Researcher: The target is a NodB homology domain-containing protein from Micrococcales.

Target sequence: MVAQRDAVLGATEAVWTDRLELTLQQRRELGRAQGVDCTVDRCVALTFDDGPGADTERLLKTLAEKHVTATFFLVGTNVEKRPDVVRDTAAGGHLLANHTWDHPQLTTLDDDEVRAELERTQEAITEASGETPTFLRPPYGDVDDRVRSVATRTGLQVILWNLDTLDWKTKDAAETRRRAVEGARPGSVVLMHDIHATTVDAVPGIIDDLRAEGYTLVTVDLLAP

Starting minibinder: QILSKEEMKELFRSDPEGLREYLIERFGPDGQAYFDNVLEDYENNDGELTNADFNRILYHLSR

The predicted pose of the binder on its target:
Amino acid sequence: MVAQRDAVLGATEAVWTDRLELTLQQRRELGRAQGVDCTVDRCVALTFDDGPGADTERLLKTLAEKHVTATFFLVGTNVEKRPDVVRDTAAGGHLLANHTWDHPQLTTLDDDEVRAELERTQEAITEASGETPTFLRPPYGDVDDRVRSVATRTGLQVILWNLDTLDWKTKDAAETRRRAVEGARPGSVVLMHDIHATTVDAVPGIIDDLRAEGYTLVTVDLLAP
Amino acid sequence: QILSKEEMKELFRSDPEGLREYLIERFGPDGQAYFDNVLEDYENNDGELTNADFNRILYHLSR
């Protein structure tokens, strides 16, 4: 595909959108501007699904105090309830991403229903923050080639995870911290859910422990394939 | 018998302990975690139930 869009293109016909699909080289160059190169640095992305919730603002304060940016996969119904928190998330420099409108299993939906779940959420996040996401995390990690095609046409790249804290199940800040830190490797994309107070409680220690082990904490765009 | 999403919502509103017992019967100890998530979201969202919690329950029951 066209890996690049420029201002003179005018597009051959159909409005070729303002979506940007970054190559590995472009991701490295973006990281260098931020002082990070995840091909040599030990990068880990902290990611939070399902928000914003009641504890999200407290999480944002912790991240700001620790000078960490993270990635938030937002559920549209929650964006609608707390648009001011979404604005503050963006203002803090965090990456906003799409987690569907109401958390359905996408592979059970037809193409129009998938598109509606994604677009409605894109509109809500854009209205709240002024930023339009380019990443989608499908609920349950449930995705097939058809759903990926619909997401791509909506301007979204699918991002899953490779380290699951099981925070929603254990509801235990120490266990969440242990799983996140002991499981971490360079390139880890850590799944957490900021709608749980125990998860938010765990984050300061997770940050401190990962940094003590030499990890650099990044937004997921620096790790996306 | 598996309750529908709307049946679970109705049960929570009328008898939240009944929903807790249902989830524990279906998931064992993990059912408490599902119930705690429903209650937590309900309290944190001004007493509104969300589809996300129940979609998650149904997804895992189908597995």

Modeller: The structures and binding effects are all computed rather than measured, so they may be mistaken.

Researcher: Does N to K at position 51 of the binder push its affinity up or down?

Modeller: Down, by prediction. In the starting design, N51 on helix 4 rests against the target's D102 and hydrogen-bonds to it. Lysine might seem a natural partner for an aspartate, but this mutant cannot be placed reliably on the target, so its contacts are unknown. The starting design remains the incumbent.

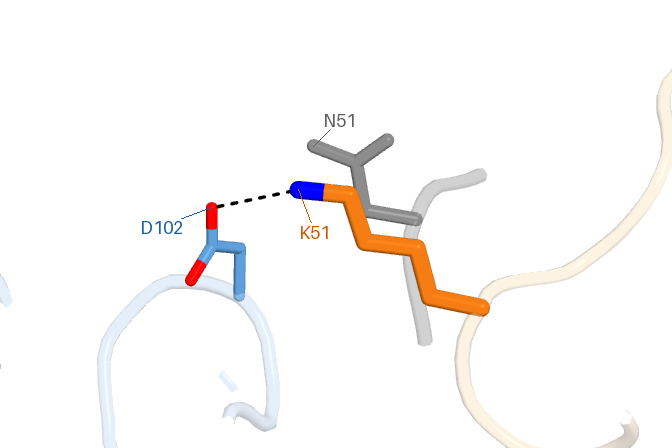
N to K at binder position 51 beside target D102, with the old side chain gray, the new one orange and the target in blue. Dashes in these pictures mark polar contacts in a single prediction; the text goes by what most predictions agree on, which may be fewer bonds.

Researcher: What happens to binding with N to Q at position 55?

Modeller: Predicted binding decreases. The binder's N55, also on helix 4, hydrogen-bonds to the backbone of target D102 and has a backbone hydrogen bond with target Y140. Glutamine offers the same amide on a longer stem, which may spoil that fit, though the mutant's placement is too uncertain to tell. N55 stays.

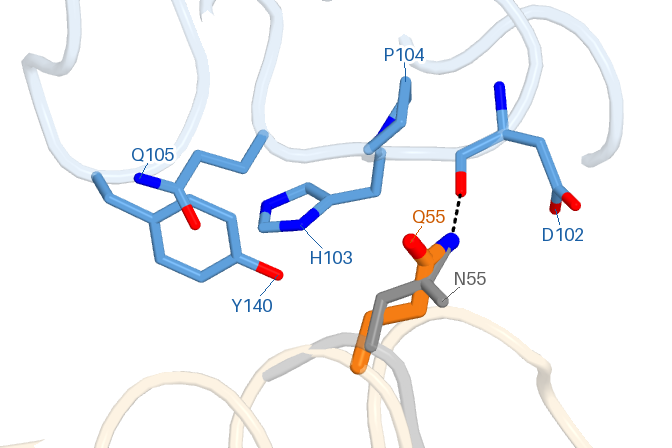
N to Q at binder position 55, with target D102, H103, P104, Q105 and Y140.

Researcher: Would A to I at position 33 help or hurt the interaction?

Modeller: Help, according to the prediction. This helix 3 residue lies against the target's K169 before and after the edit. Isoleucine plausibly covers the hydrocarbon stretch of that lysine better than alanine can, even though the binder's D30 stops packing there. This mutant becomes the incumbent.

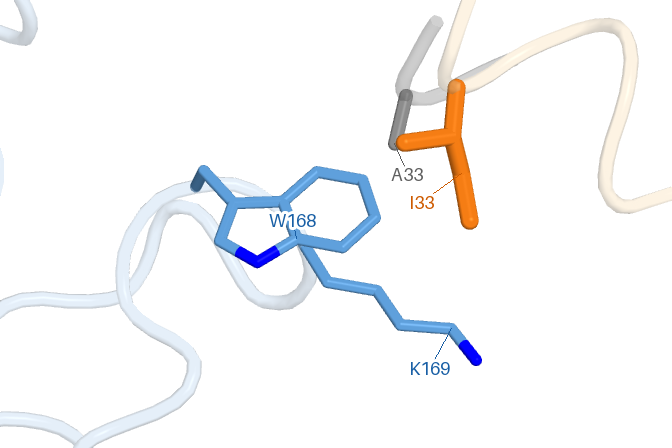
A to I at binder position 33, with target W168 and K169.

Researcher: With I33 in place, does binding rise after F to L at position 27?

Modeller: No, modelled binding stays about flat. Neither side chain at this helix 2 position keeps in touch with the target. Elsewhere, binder E40 loses its hydrogen bond to target H196, and binder N44 its backbone hydrogen bond with target R82, at no evident cost. The incumbent keeps F27.

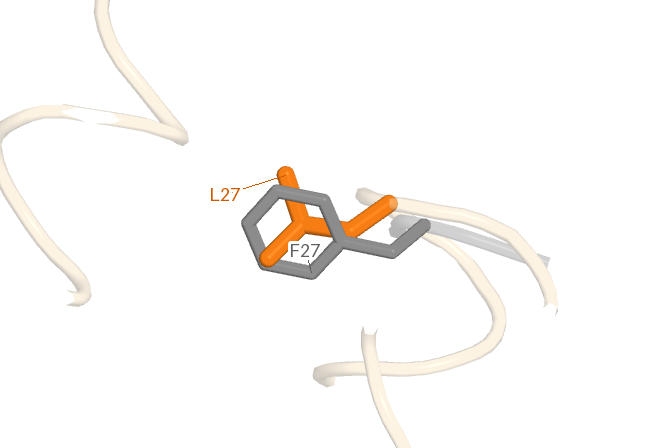
F to L at binder position 27, with no target residue near enough to draw.

Researcher: Would N to Q at position 55 be worth keeping on this incumbent?

Modeller: No, predicted binding declines sharply. Here the binder's N55 nestles against target H103 and P104 while bonding with D102 and Y140. Glutamine holds on to the D102 backbone and P104 but lets go of H103 and Y140. The shorter amide seems better sized to engage these target loops together.

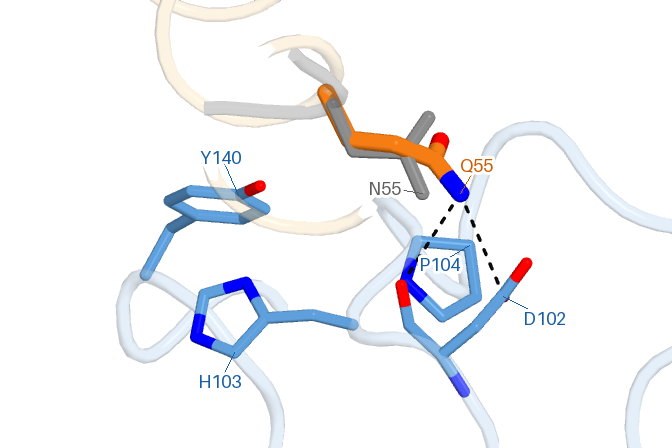
N to Q at binder position 55, with target D102, H103, P104 and Y140.

Researcher: Any binding penalty from N to K at position 51, now that I33 is present?

Modeller: Yes, a large predicted penalty. The incumbent's N51 still touches and hydrogen-bonds to target D102, whereas the lysine mutant again has no dependable bound arrangement. An opposite charge apparently cannot substitute for the asparagine's fit, and the edit is dropped.

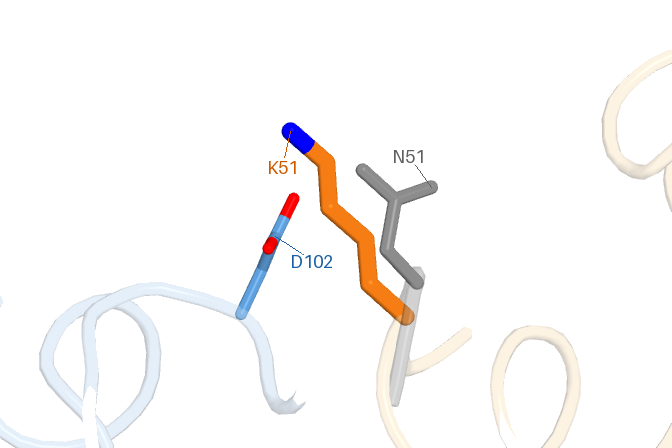
N to K at binder position 51 near target D102, with the mutant laid onto the incumbent's pose.

Researcher: Which way does E to D at position 40 move affinity?

Modeller: Down, in the prediction. From helix 3, the binder's E40 forms a salt bridge with target K171 and a hydrogen bond with target H196. Aspartate has the same charge but makes no lasting contact, which suggests it is too short to reach them. E40 is retained.

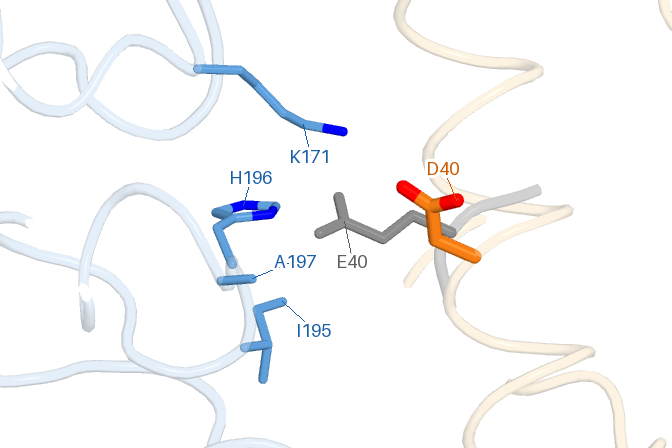
E to D at binder position 40, with target K171, I195, H196 and A197.

Researcher: Suppose the edit is D to Q at position 41. What happens to binding?

Modeller: Predicted binding increases greatly. D41, on binder helix 3, only grazes the target's I195, while glutamine packs against it and hydrogen-bonds to its backbone. A longer, neutral side chain probably suits this hydrophobic neighbour, and its amide can donate a hydrogen bond as a carboxylate cannot. Binder N37 also gains a hydrogen bond to the backbone of target W168, and binder D46 a salt bridge with target K81. The incumbent now carries I33 and Q41.

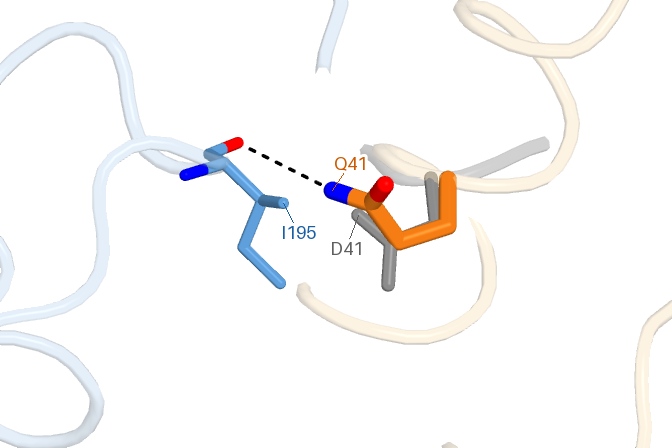
D to Q at binder position 41, with target I195.

Researcher: Does N to W at position 45 help or hurt?

Modeller: It is predicted to hurt. The incumbent's N45, at the end of helix 3, leans on target K81 and hydrogen-bonds to target R82. Tryptophan spreads over the target's N78, K81 and R82 but gives up that bond. Binder N44 also loses its backbone bond with R82, and binder D46 its salt bridge with K81. Bulk seems a poor trade for these polar links, so N45 stays.

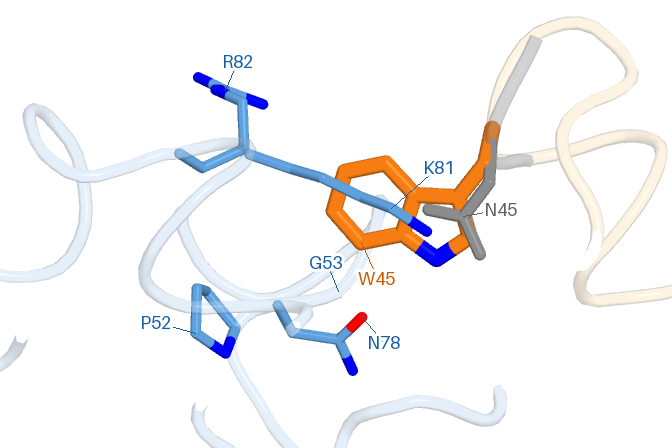
N to W at binder position 45, with target residues including N78, K81 and R82.

Researcher: Does binding rise after N to Q at position 55 when Q41 is there too?

Modeller: No, computed binding falls steeply. Glutamine again keeps the target's D102 backbone and P104 while losing H103 and Y140. The binder's H60 newly meets target W168, but that does not make up the difference. The incumbent is unchanged.

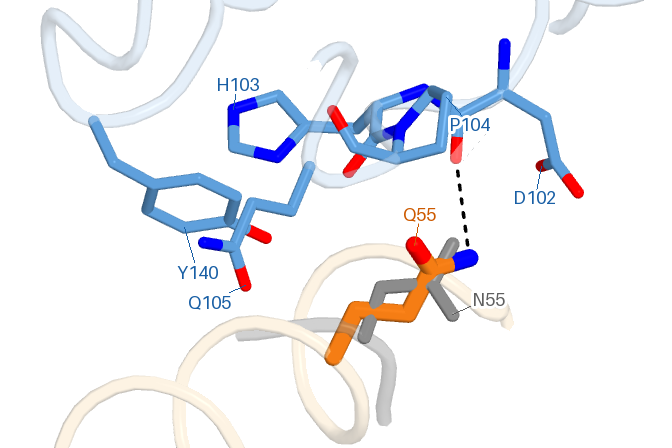
N to Q at binder position 55, among target D102, H103, P104, Q105 and Y140.

Researcher: If R to E at position 56 were adopted, would it be worth keeping?

Modeller: No, binding is expected to decline. R56, on binder helix 4, forms a salt bridge with target D50. Glutamate preserves the packing and backbone hydrogen bond with target Y140, but the bridge disappears, and binder N55 slips off target H103. Reversing the charge near an aspartate is the likely cost.

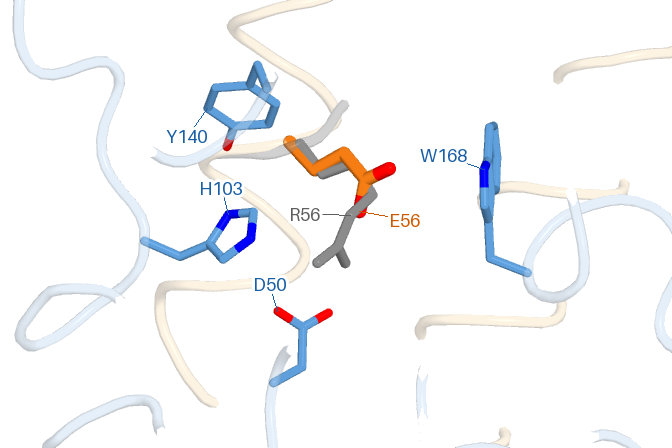
R to E at binder position 56, with target D50, H103, Y140 and W168.

Researcher: Is there a penalty for N to D at position 37?

Modeller: Yes, the prediction shows one. N37, on binder helix 3, hydrogen-bonds to target K171 and the backbone of target W168. Aspartate makes a salt bridge with K171 but loses the backbone bond. Meanwhile binder E40 loses its own bridge to K171 and its packing against target H196, and binder N55 parts from target H103. The new acid may simply compete with E40 for the lysine. N37 is kept.

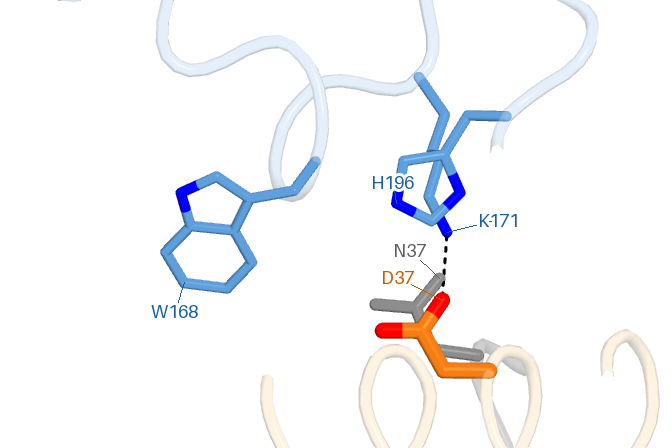
N to D at binder position 37, with target W168, K171 and H196.

Researcher: Does N to R at position 51 send affinity up or down?

Modeller: Far down, as modelled. Arginine could in principle pair with target D102, the partner of binder N51, yet no trustworthy complex emerges. As with lysine, a long basic side chain appears ill suited here, and the incumbent stands.

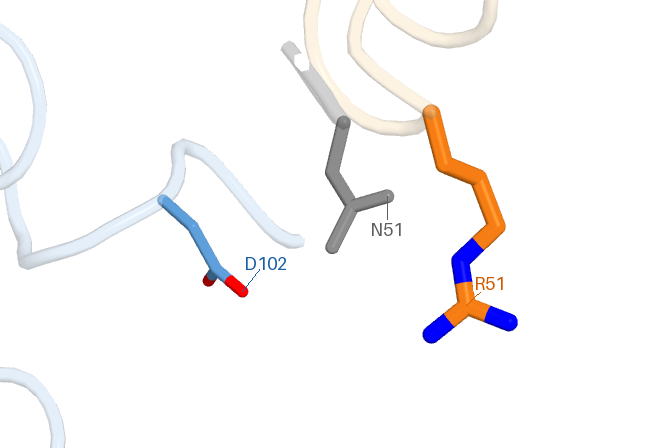
N to R at binder position 51, with target D102.

Researcher: And what does N to Q at position 51 do to binding?

Modeller: Predicted binding drops a long way, so N51 stays. Glutamine keeps the neutral amide that asparagine offers target D102, but its binding mode is also unresolved. Positive charge alone therefore cannot explain the losses at this position. Lysine, arginine and glutamine are all longer than asparagine, which points to size, although there are no reliable contacts to confirm it.

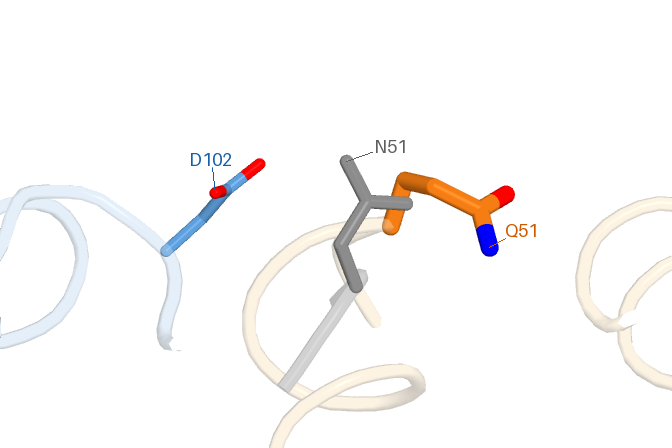
N to Q at binder position 51 near target D102, with the mutant superimposed on the incumbent's pose.

Researcher: Would I to L at position 33 help the interaction or hurt it?

Modeller: Hurt, by prediction. Leucine still lies against target K169 and also reaches target W168. However, binder D30 loses its salt bridge with K169, and binder N37 its bond to the W168 backbone. Moving the branch further along the side chain may unsettle those neighbours. I33 remains.

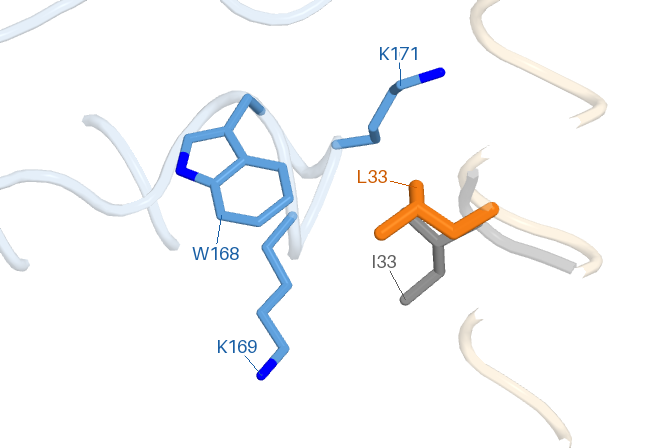
I to L at binder position 33, with target W168, K169 and K171.

Researcher: Tell me whether binding rises after I to V at position 33.

Modeller: No, it is predicted to stay about level. Valine sits against target K169 as isoleucine does. Both branch at the beta carbon, unlike alanine and leucine, so that shape may matter more than overall size. With no clear gain, the incumbent keeps I33.

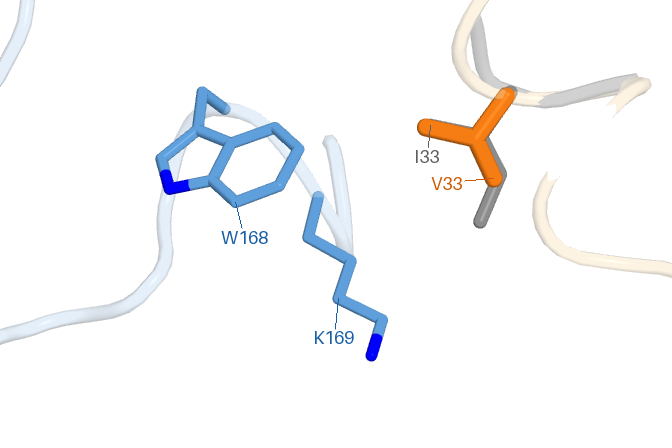
I to V at binder position 33, with target W168 and K169.

Researcher: Would N to D at position 45 be an edit to keep?

Modeller: No, modelled binding declines. Aspartate replaces asparagine's contacts with salt bridges to target K81 and R82. But D46 and E48, in the adjoining binder loop, lose their bridges to K81, and binder N55 loses touch with target H103. This basic patch seems already well supplied with acids, so another may only displace them.

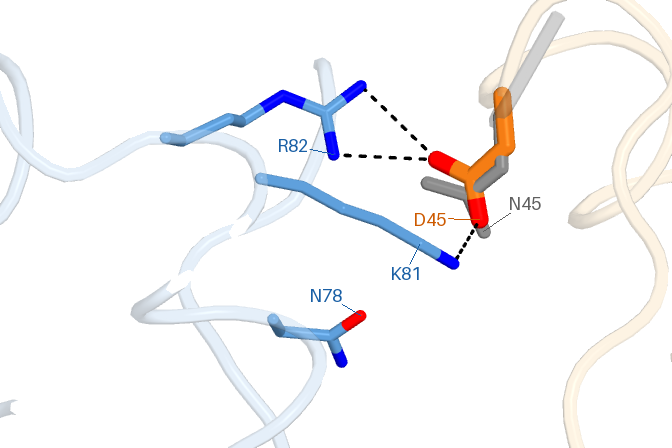
N to D at binder position 45, with target N78, K81 and R82.

Researcher: Any binding penalty from E to A at position 40?

Modeller: Yes, a heavy one is predicted. Alanine forfeits the salt bridge with target K171, along with the hydrogen bond and packing at target H196. Binder D46 also loses its bridge to target K81. Together with the aspartate mutant, this suggests the position needs a carboxylate with enough reach. E40 stays.

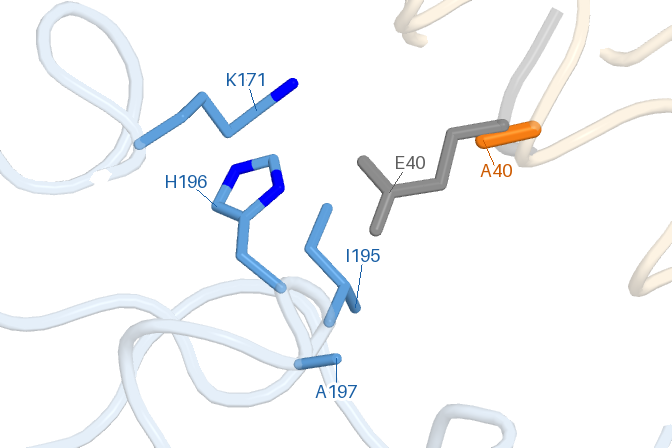
E to A at binder position 40, with target K171, I195, H196 and A197.

Researcher: Which design comes out best overall?

Modeller: The incumbent with A to I at position 33 and D to Q at position 41. It is predicted to bind far better than the starting design, and its interface is modelled with confidence.

Final sequence: QILSKEEMKELFRSDPEGLREYLIERFGPDGQIYFDNVLEQYENNDGELTNADFNRILYHLSR

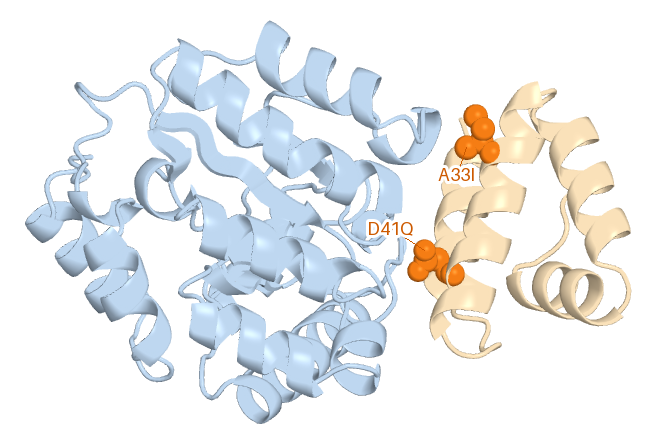
The whole final complex, with the target pale blue, the binder pale orange and the changed side chains, I33 and Q41, as orange spheres.

Researcher: What does this target want from a binder?

Modeller: On binder helix 3, the predictions favor a beta-branched hydrophobic residue at position 33 against target K169, and glutamine at 41 to reach target I195. They favor asparagine at 37 for the target's W168 backbone and K171, and glutamate at 40 to span target K171 and H196. A small neutral amide at 45 suits target K81 and R82, leaving the K81 salt bridges to binder D46 and E48.

On helix 4, they favor asparagines at 51 and 55 against the target loop from D102 to P104, and arginine at 56 opposite target D50. Binder Y34 and Y59 add aromatic packing against target W168 and Y140 respectively, though no mutant tests them.

The predictions argue against lengthening 51 or 55, shortening 40, reversing the charge at 56, or placing leucine at 33 or tryptophan at 45. They also disfavor acids at 37 and 45, where a new salt bridge comes at the expense of those the neighbours already make.